Nanobody design against 7-cyano-7-deazaguanine reductase

This site on 7-cyano-7-deazaguanine reductase from Halobacteria posed a mixed chemical problem. Acidic side chains and exposed backbone lay among nonpolar patches, so a binder had to cover hydrophobic surface without stranding polar groups away from water. Every structure and binding outcome described here was computed, and none was measured.

Target sequence: MYEHEVKNERGALLEEIAAPSIDAGRVVSFDTEELTAFCPFDFGGPDFYRLVIRYIPGESGIESKSLKQYVESWREAEISAENLGAEIYRDITETADLVDCYVRLEQARRGGIEETVEFGAIDREILRSGARGESSAN

Starting nanobody sequence: QVQLVESGGGLVQPGGSLRLSCAASGFAISDTWTNWYRQVPGQGLEWVTSIKISGKTYYADSVKGRFTVSRDNPKSTVSLQMNSLKPEDTGVYYCMAIDKARNYETHWGQGTQVTVSS

The predicted pose of the binder on its target:
């Protein structure tokens, strides 16, 4: 009964889109500051995140309008940054057939301390100057 | 204790072959999505190949037809067979495993040097 996870319902918002028949290795990037959710502990109002997603498509990628809807669906969830990042990583990687995926959440906390949660390969890929994947315009 | 260890790098002439190995301990390689990356000094990591949990494989265009990735679950290893090596294949090769059973935790090897030179 409680095996019906809320993440599965949110994950269903994500839509797969066929990758072009060009070479693998093209990096697709999404970068948004519109991710919010509530702390599961008694800290008051919502947590605000910058969300960075980068992936290399295999046979498919994530349709960008669905990704926006997916990000917005977290607004009323009570979830820690660590669990939110893991859920996003799972939902993306279970929706699209990817060869590589990276997710980073950044949260500024009171007192100027920043917390970063990362999944997948650390993004040093941009250090190859001029290497660019298609990004979603959002 | 979770560990990935690469081996098999070395110096080889153009057109030669090498076989890299990525040995896992402390976790099951069968439950992982494993990638190989390579890095030329002064540049970022370049994705080379993936083997998914299902066994499906993907290759960068620069290595297709020359490289083959495989996984041996009983031996807890992922191997990369590199044939017809070119000078542009020179770099440090890293394996990285995404461990589904440990909440998608990422495990990295230390890297192994591959040098293709006359």
């Amino acid at each position: 009964m409680y095996e019906h996870e809320v993440k599965n319902e949110r994950g269903a918002l994500l839509e797969e889109i066929a990758a072009p028949s060009i070479d693998a290795g093209r990096v697709v990037s999404f970068d948004t500051e519109e991710l919010t959710a509530f702390c599961p502990f008694d800290f008051g109002g919502p947590d605000f995140y910058r969300l960075v997603i980068r992936y290399i498509p295999g046979e498919s990628g994530i349709e960008s309008k669905s990704l926006k809807q997916y990000v917005e669906s977290w607004r009323e969830a009570e979830i820690s940054a660590e669990n939110l990042g893991a859920e996003i990583y799972r939902d993306i990687t279970e929706t699209a057939d990817l060869v590589d995926c990276y997710v980073r959440l950044e949260q500024a906390r009171r007192g100027g301390i920043e917390e970063t949660v990362e999944f997948g390969a650390i993004d040093r890929e941009i250090l190859r100057s001029g290497a660019r994947g298609e990004s979603s315009a959002n | 204790q979770v560990q990935l260890v690469e081996s098999g790098g070395g110096l080889v002439q153009p057109g030669g072959s090498l076989r890299l190995s990525c040995a896992a301990s402390g976790f099951a390689i069968s439950d992982t999505w494993t990638n190989w990356y390579r890095q030329v000094p002064g540049q970022g990591l370049e994705w080379v190949t993936s083997i998914k949990i299902s066994g499906k494989t993907y290759y960068a265009d620069s290595v297709k037809g020359r490289f083959t990735v495989s996984r041996d679950n009983p031996k807890s290893t992922v191997s990369l067979q590199m044939n017809s090596l070119k000078p542009e294949d020179t770099g440090v090769y890293y394996c990285m495993a995404i461990d589904k059973a440990r909440n998608y935790e990422t495990h990295w090897g230390q890297g192994t040097q591959v040098t293709v030179s006359s």

Residues are numbered sequentially along each chain, not by an antibody scheme. At the start, binder W33 in CDR1 lay across target T93 and L98 through C101, while binder framework residues Y37, W47 and W108 covered neighbouring surface. In CDR2, binder K52, K56 and Y58 converged on target D97. In CDR3, binder I98 and Y104 rested against the target helix bearing Y89.

1. K56R+Y104D was expected to be a much weaker binder than the starting design. Binder K56 had formed salt bridges with target E59 and D97, and binder Y104 had packed against target Y89 and R90. Arginine kept the positive charge, whereas aspartate replaced a broad ring with a short acid. Lost helix packing was a plausible cause, but the variant could not be placed reliably on the target.

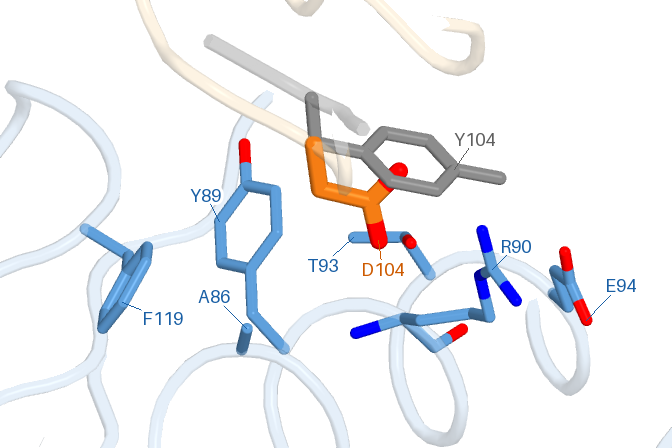
Binder Y104D near target Y89, R90 and E94, with the old side chain in gray, the new one in orange and target residues in blue. These views use one predicted model apiece and draw its polar contacts as dashes; some don't hold up in repeat predictions, and the text doesn't count them.

2. Y58F+Y59G+Y104R gave a weaker predicted binder than the start, with no dependable pose. Phenylalanine lacked the hydroxyl of binder Y58, which had hydrogen-bonded to target D97, and binder R104 put a positive charge where a ring had met target R90. Binder Y59 had made no steady contact, though glycine there may have loosened CDR2.

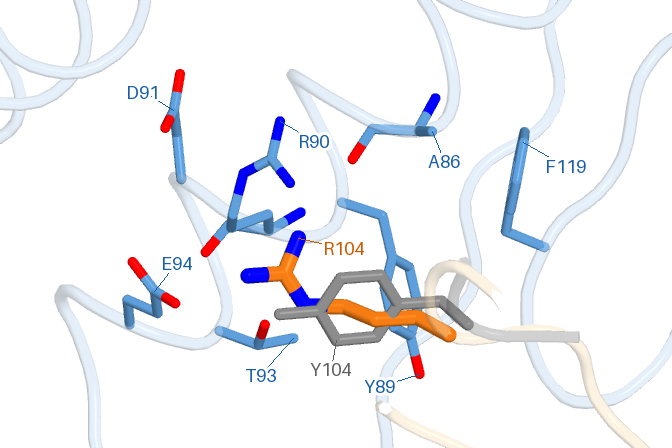
Binder Y104R, overlaid on the earlier pose, beside target Y89, R90 and E94.

3. S50P+Y58H was expected to be a much stronger binder and became the best design so far. Binder S50 had hydrogen-bonded to the backbone of target V99; proline packed against that valine instead. Histidine preserved the tyrosine's contacts with target G58, D97 and V99, including the hydrogen bond to D97. Elsewhere, binder K56 gained packing against target D97 and binder N103 a hydrogen bond to target N83, while binder N35 lost its bond to target D100. A compact, rigid proline may have suited the nonpolar valine, although the mutations were not tested apart.

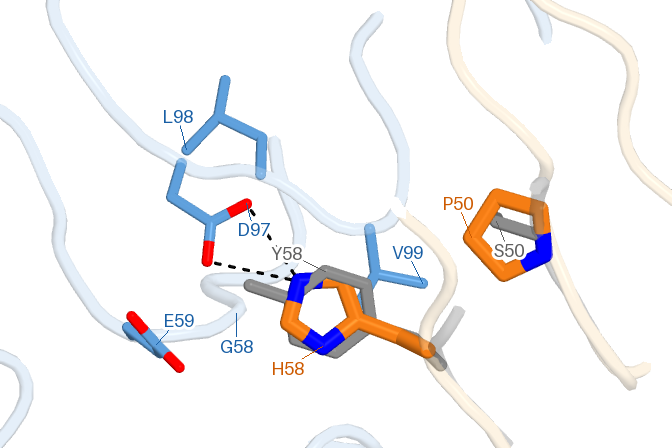
Binder S50P+Y58H with target G58, D97 and V99.

4. Adding N35D+N103F+Y104F to that design produced a much weaker predicted binder whose placement was uncertain. Binder N35 had hydrogen-bonded to the backbone of target V99, and an acid there may have been repelled by target D100. The phenylalanines removed the amide that had bonded to target N83 and the hydroxyl from the ring lying against target A86, Y89, R90 and F119.

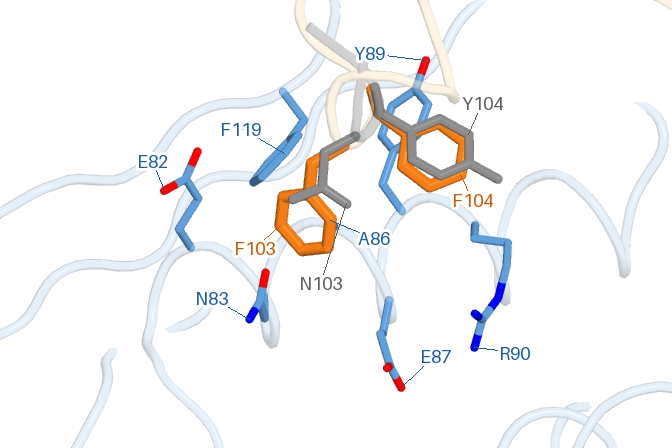
Binder N103F+Y104F, superimposed on the earlier pose, near target N83, A86, Y89 and R90.

5. With K56Y+K100S, the nanobody was expected to bind much more weakly than the best design so far. Binder K56 had paired with target E59 and D97, and binder K100 with target E94. No reliable pose emerged, but removing two positive charges that faced an acidic surface offered a likely explanation.

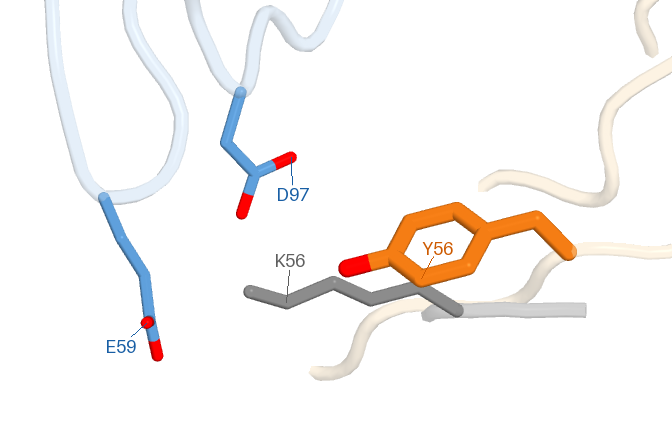
Binder K56Y beside target E59 and D97.

6. N103K+Y104H+T106I was predicted to be a much weaker binder. Lysine still hydrogen-bonded to target N83, and histidine touched the same target residues as the tyrosine had. Binder I106 packed against target G120, where threonine had bonded to the backbone. Binder Y37 lost its packing against target D100, while binder W33 and M96 gained contact with target C101 and A121, respectively. These modest changes did not explain so large a setback.

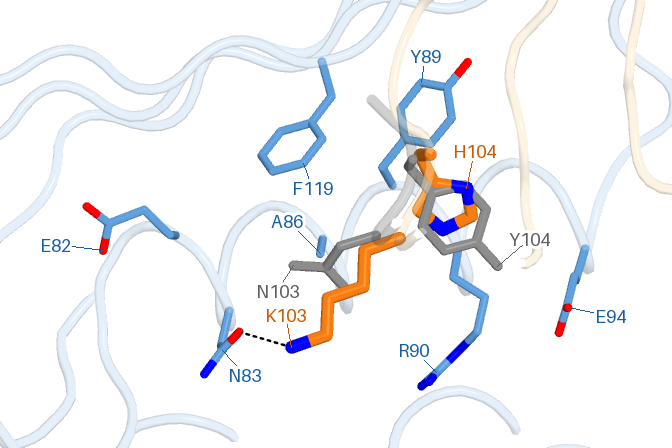
Binder N103K+Y104H among target N83, A86, Y89, R90 and F119.

7. H58Y+I98V+T106S was expected to be a stronger binder and was carried forward, with binder P50 retained, as the best design so far. The restored tyrosine kept the packing and the hydrogen bond to target D97, and also bonded to the backbone of target E59. Binder V98 still met target Y89 but no longer G120. Binder S106 only grazed that glycine, giving up threonine's backbone bond, while binder M96 now packed against it. Tyrosine's longer reach may have helped, but its share could not be separated from that of the smaller CDR3 side chains.

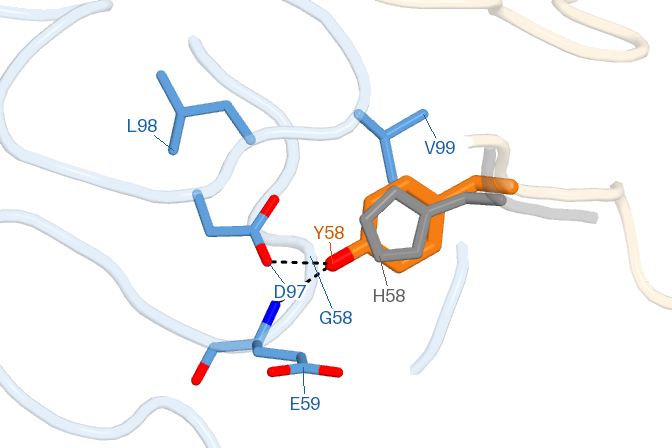
Binder H58Y next to target G58, E59, D97 and V99.

8. For W33D+P50S+N103G, the prediction was a much weaker binder than the best design so far. Binder W33 had covered target T93, L98, V99 and D100, whereas aspartate held no steady contact. Serine bonded to the backbone of target V99 again, and glycine lost the bond to target N83. The pose shifted: binder K52 exchanged its salt bridge with target D97 for a bond to the target V99 backbone, and binder Y58 lost its bond to target E59. Replacing a large ring with an acid near target D100 probably contributed.

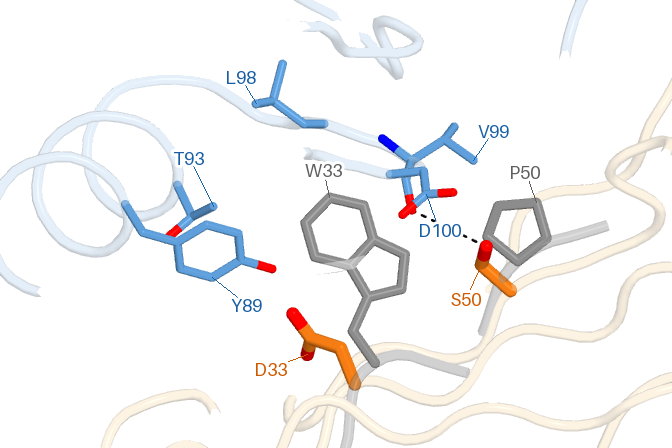
Binder W33D+P50S facing target T93, L98, V99 and D100.

9. N35L+N103Y was expected to be a weaker binder. Binder N35 had only brushed target V99 and D100, and leucine now packed against that aspartate. Binder Y103 lay against target N83 and A86 but lacked asparagine's hydrogen bond to N83. The added packing apparently did not repay losing a polar bond and placing a hydrocarbon beside a carboxylate.

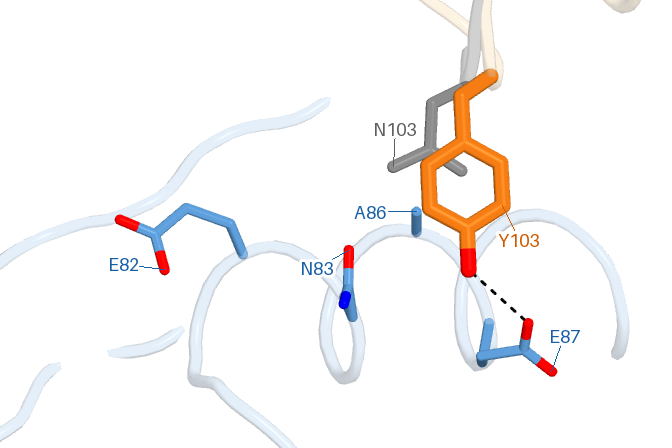
Binder N103Y near target E82, N83, A86 and E87.

10. P50M+K52H yielded a much weaker predicted binder, without a trustworthy pose. Binder K52 had formed a salt bridge with target D97 and a hydrogen bond to the target L98 backbone; the shorter, mostly neutral histidine was unlikely to do both. Methionine may also have been too long for the space proline occupied against target V99.

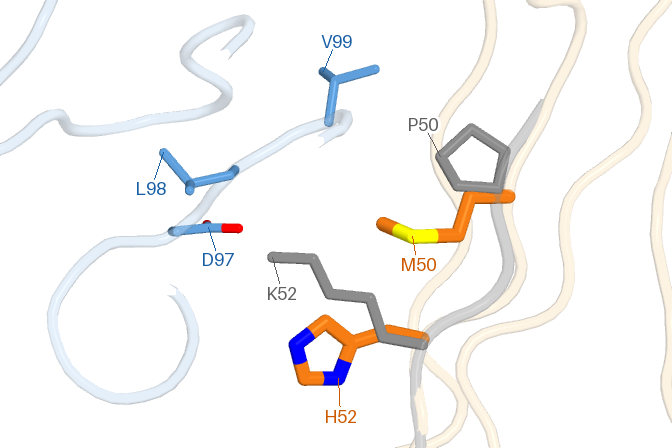
Binder P50M+K52H, laid over the earlier pose, with target D97, L98 and V99.

11. The variant Y58R+Y104I+S106T was expected to be a far weaker binder, and its contacts could not be established. It removed the binder's aromatic rings from both the target G58, D97 and V99 patch and the target helix at Y89 and R90. Those losses seemed likelier causes than binder T106, which had bonded to target G120 in earlier designs.

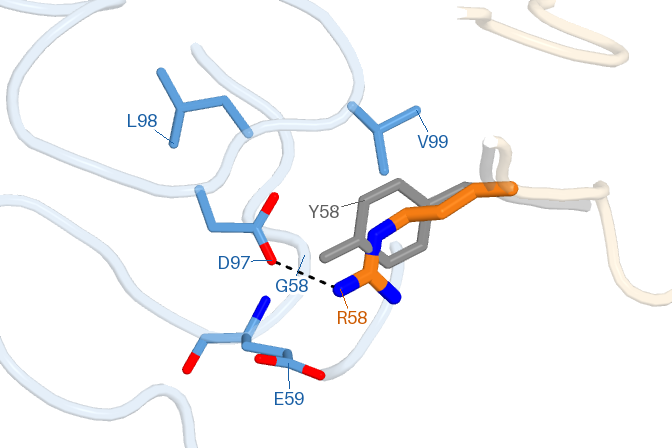
Binder Y58R alongside target G58, E59, D97 and V99.

12. N35S+K52N+Y104P came out as a much weaker predicted binder with no settled placement. Binder N35 had made little contact, but neutral asparagine could not reproduce the salt bridge from binder K52 to target D97. Proline removed the aromatic surface facing target Y89 and R90 and may also have distorted CDR3.

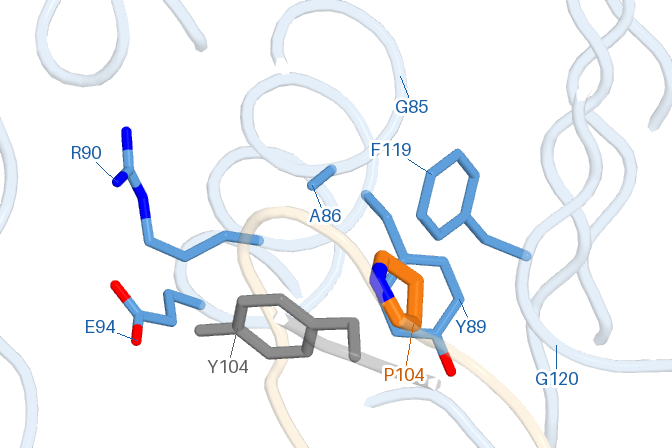
Binder Y104P, overlaid on the earlier pose, near target A86, Y89, R90 and F119.

13. P50L+S106A was expected to be a much weaker binder. Binder P50 had sat against target V99, whereas binder S106 had scarcely reached target G120. Crowding by the bulkier leucine was therefore the more plausible cause, though without a reliable pose a role for the lost serine hydroxyl remained open.

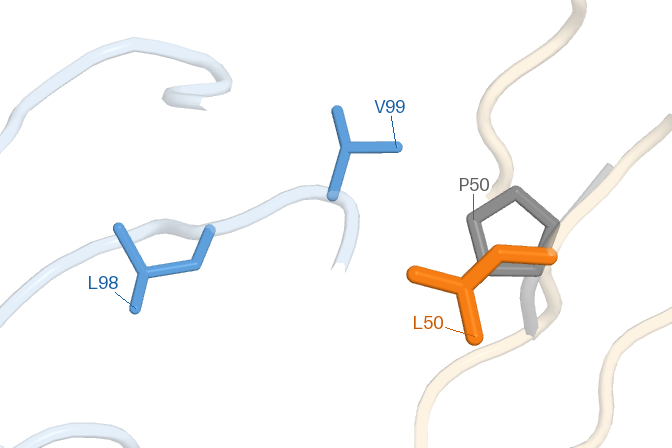
Binder P50L beside target L98 and V99.

14. N35D+Y58S+K100R made the nanobody a much weaker predicted binder and left its position unresolved. Serine was probably too short to replace binder Y58 against target G58, E59, D97 and V99. Binder D35 again brought an acid near target D100. Arginine retained the charge with which binder K100 had paired with target E94, making it the least obvious liability.

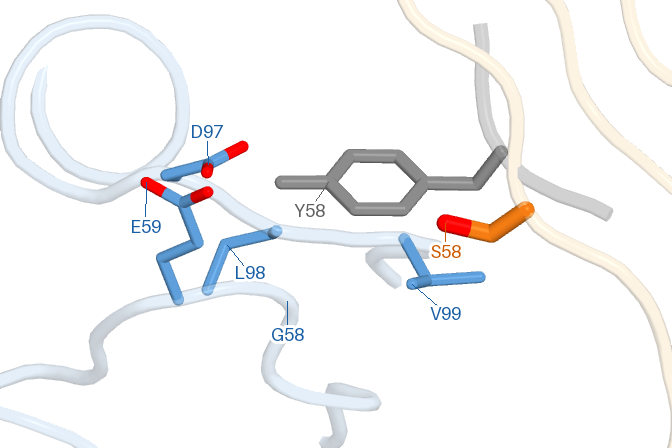
Binder Y58S with target G58, E59, D97 and V99.

15. K56N+V98A+Y104D was expected to bind far more weakly and gave no dependable pose. Asparagine removed the charge that had bridged target E59 and D97, while the other two mutations cut back the binder side chains covering target Y89. Charge pairing and helix packing may thus have suffered together.

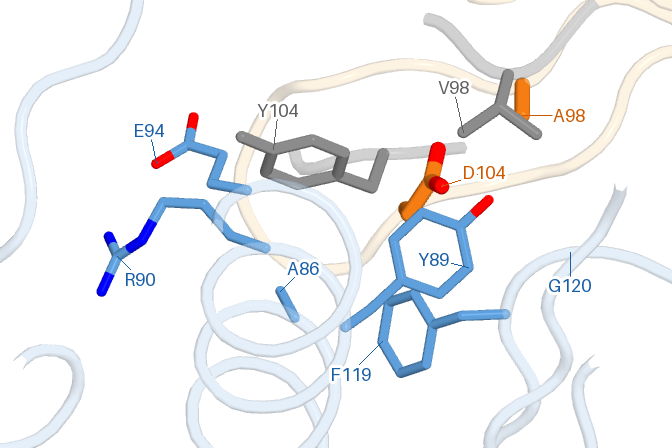
Binder V98A+Y104D, superimposed on the earlier pose, near target Y89, R90, F119 and G120.

16. P50F+Y58A was predicted to be a much weaker binder, with uncertain placement. Binder P50 and Y58 had both touched target V99. Phenylalanine may have overfilled the proline's space, while alanine could supply neither the tyrosine's broad surface nor its hydrogen bonds to target E59 and D97.

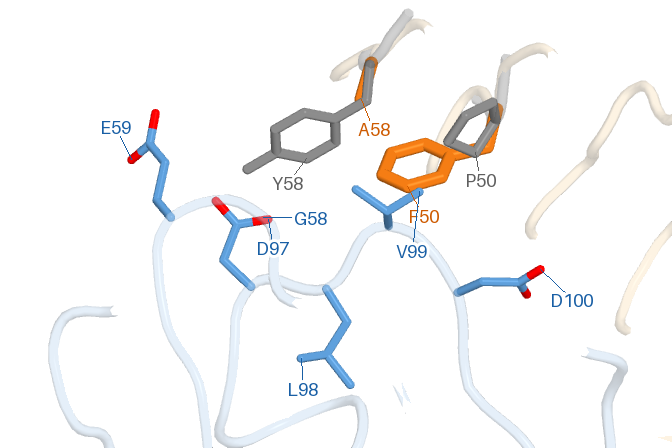
Binder P50F+Y58A, laid over the earlier pose, with target G58, E59, D97 and V99.

The best design overall was variant 7, which differed from the start by S50P+I98V+T106S. It was expected to be a much stronger binder than the starting nanobody, and its interface was predicted with confidence.

Final nanobody sequence: QVQLVESGGGLVQPGGSLRLSCAASGFAISDTWTNWYRQVPGQGLEWVTPIKISGKTYYADSVKGRFTVSRDNPKSTVSLQMNSLKPEDTGVYYCMAVDKARNYESHWGQGTQVTVSS

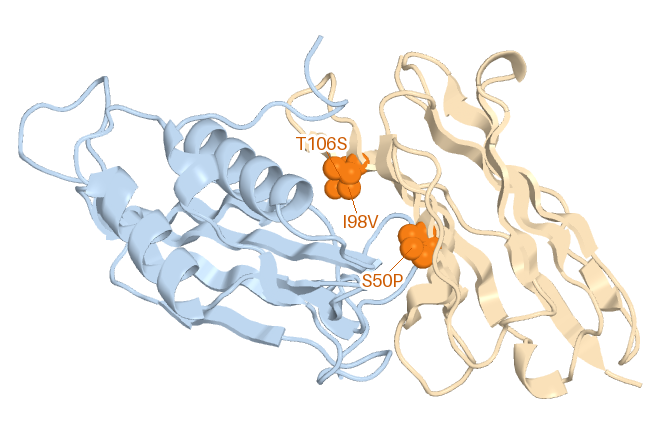
The whole final complex, with the target in pale blue, the binder in pale orange and the side chains that differ from the start as orange spheres.

The predictions favored aromatic cover around target V99, supplied by binder W33, W47 and Y58, with a compact proline at binder position 50. Histidine was also accommodated at binder position 58, where it shared tyrosine's ability to pack and to hydrogen-bond with target D97. The target's acids were met by positive or polar partners: D97 by binder K52 and K56, E59 by binder K56, E94 by binder K100, and D100 by binder Y37. Along the target helix, the favored arrangement placed binder V98 and Y104 against target Y89 and bonded binder N103 to target N83. Binder M96 and W108 covered target A121, and binder L45 met target I126, though these binder positions, like 37 and 47, were never varied.

The predictions disfavored variants with larger side chains at binder position 50, acids at binder positions 33 or 35, or replacements for the interface lysines, N103 or Y104. Because every variant combined mutations, these preferences remained inferences. Taken together, they favored keeping the rings and charge pairs, and avoiding extra bulk that came at the cost of a hydrogen bond.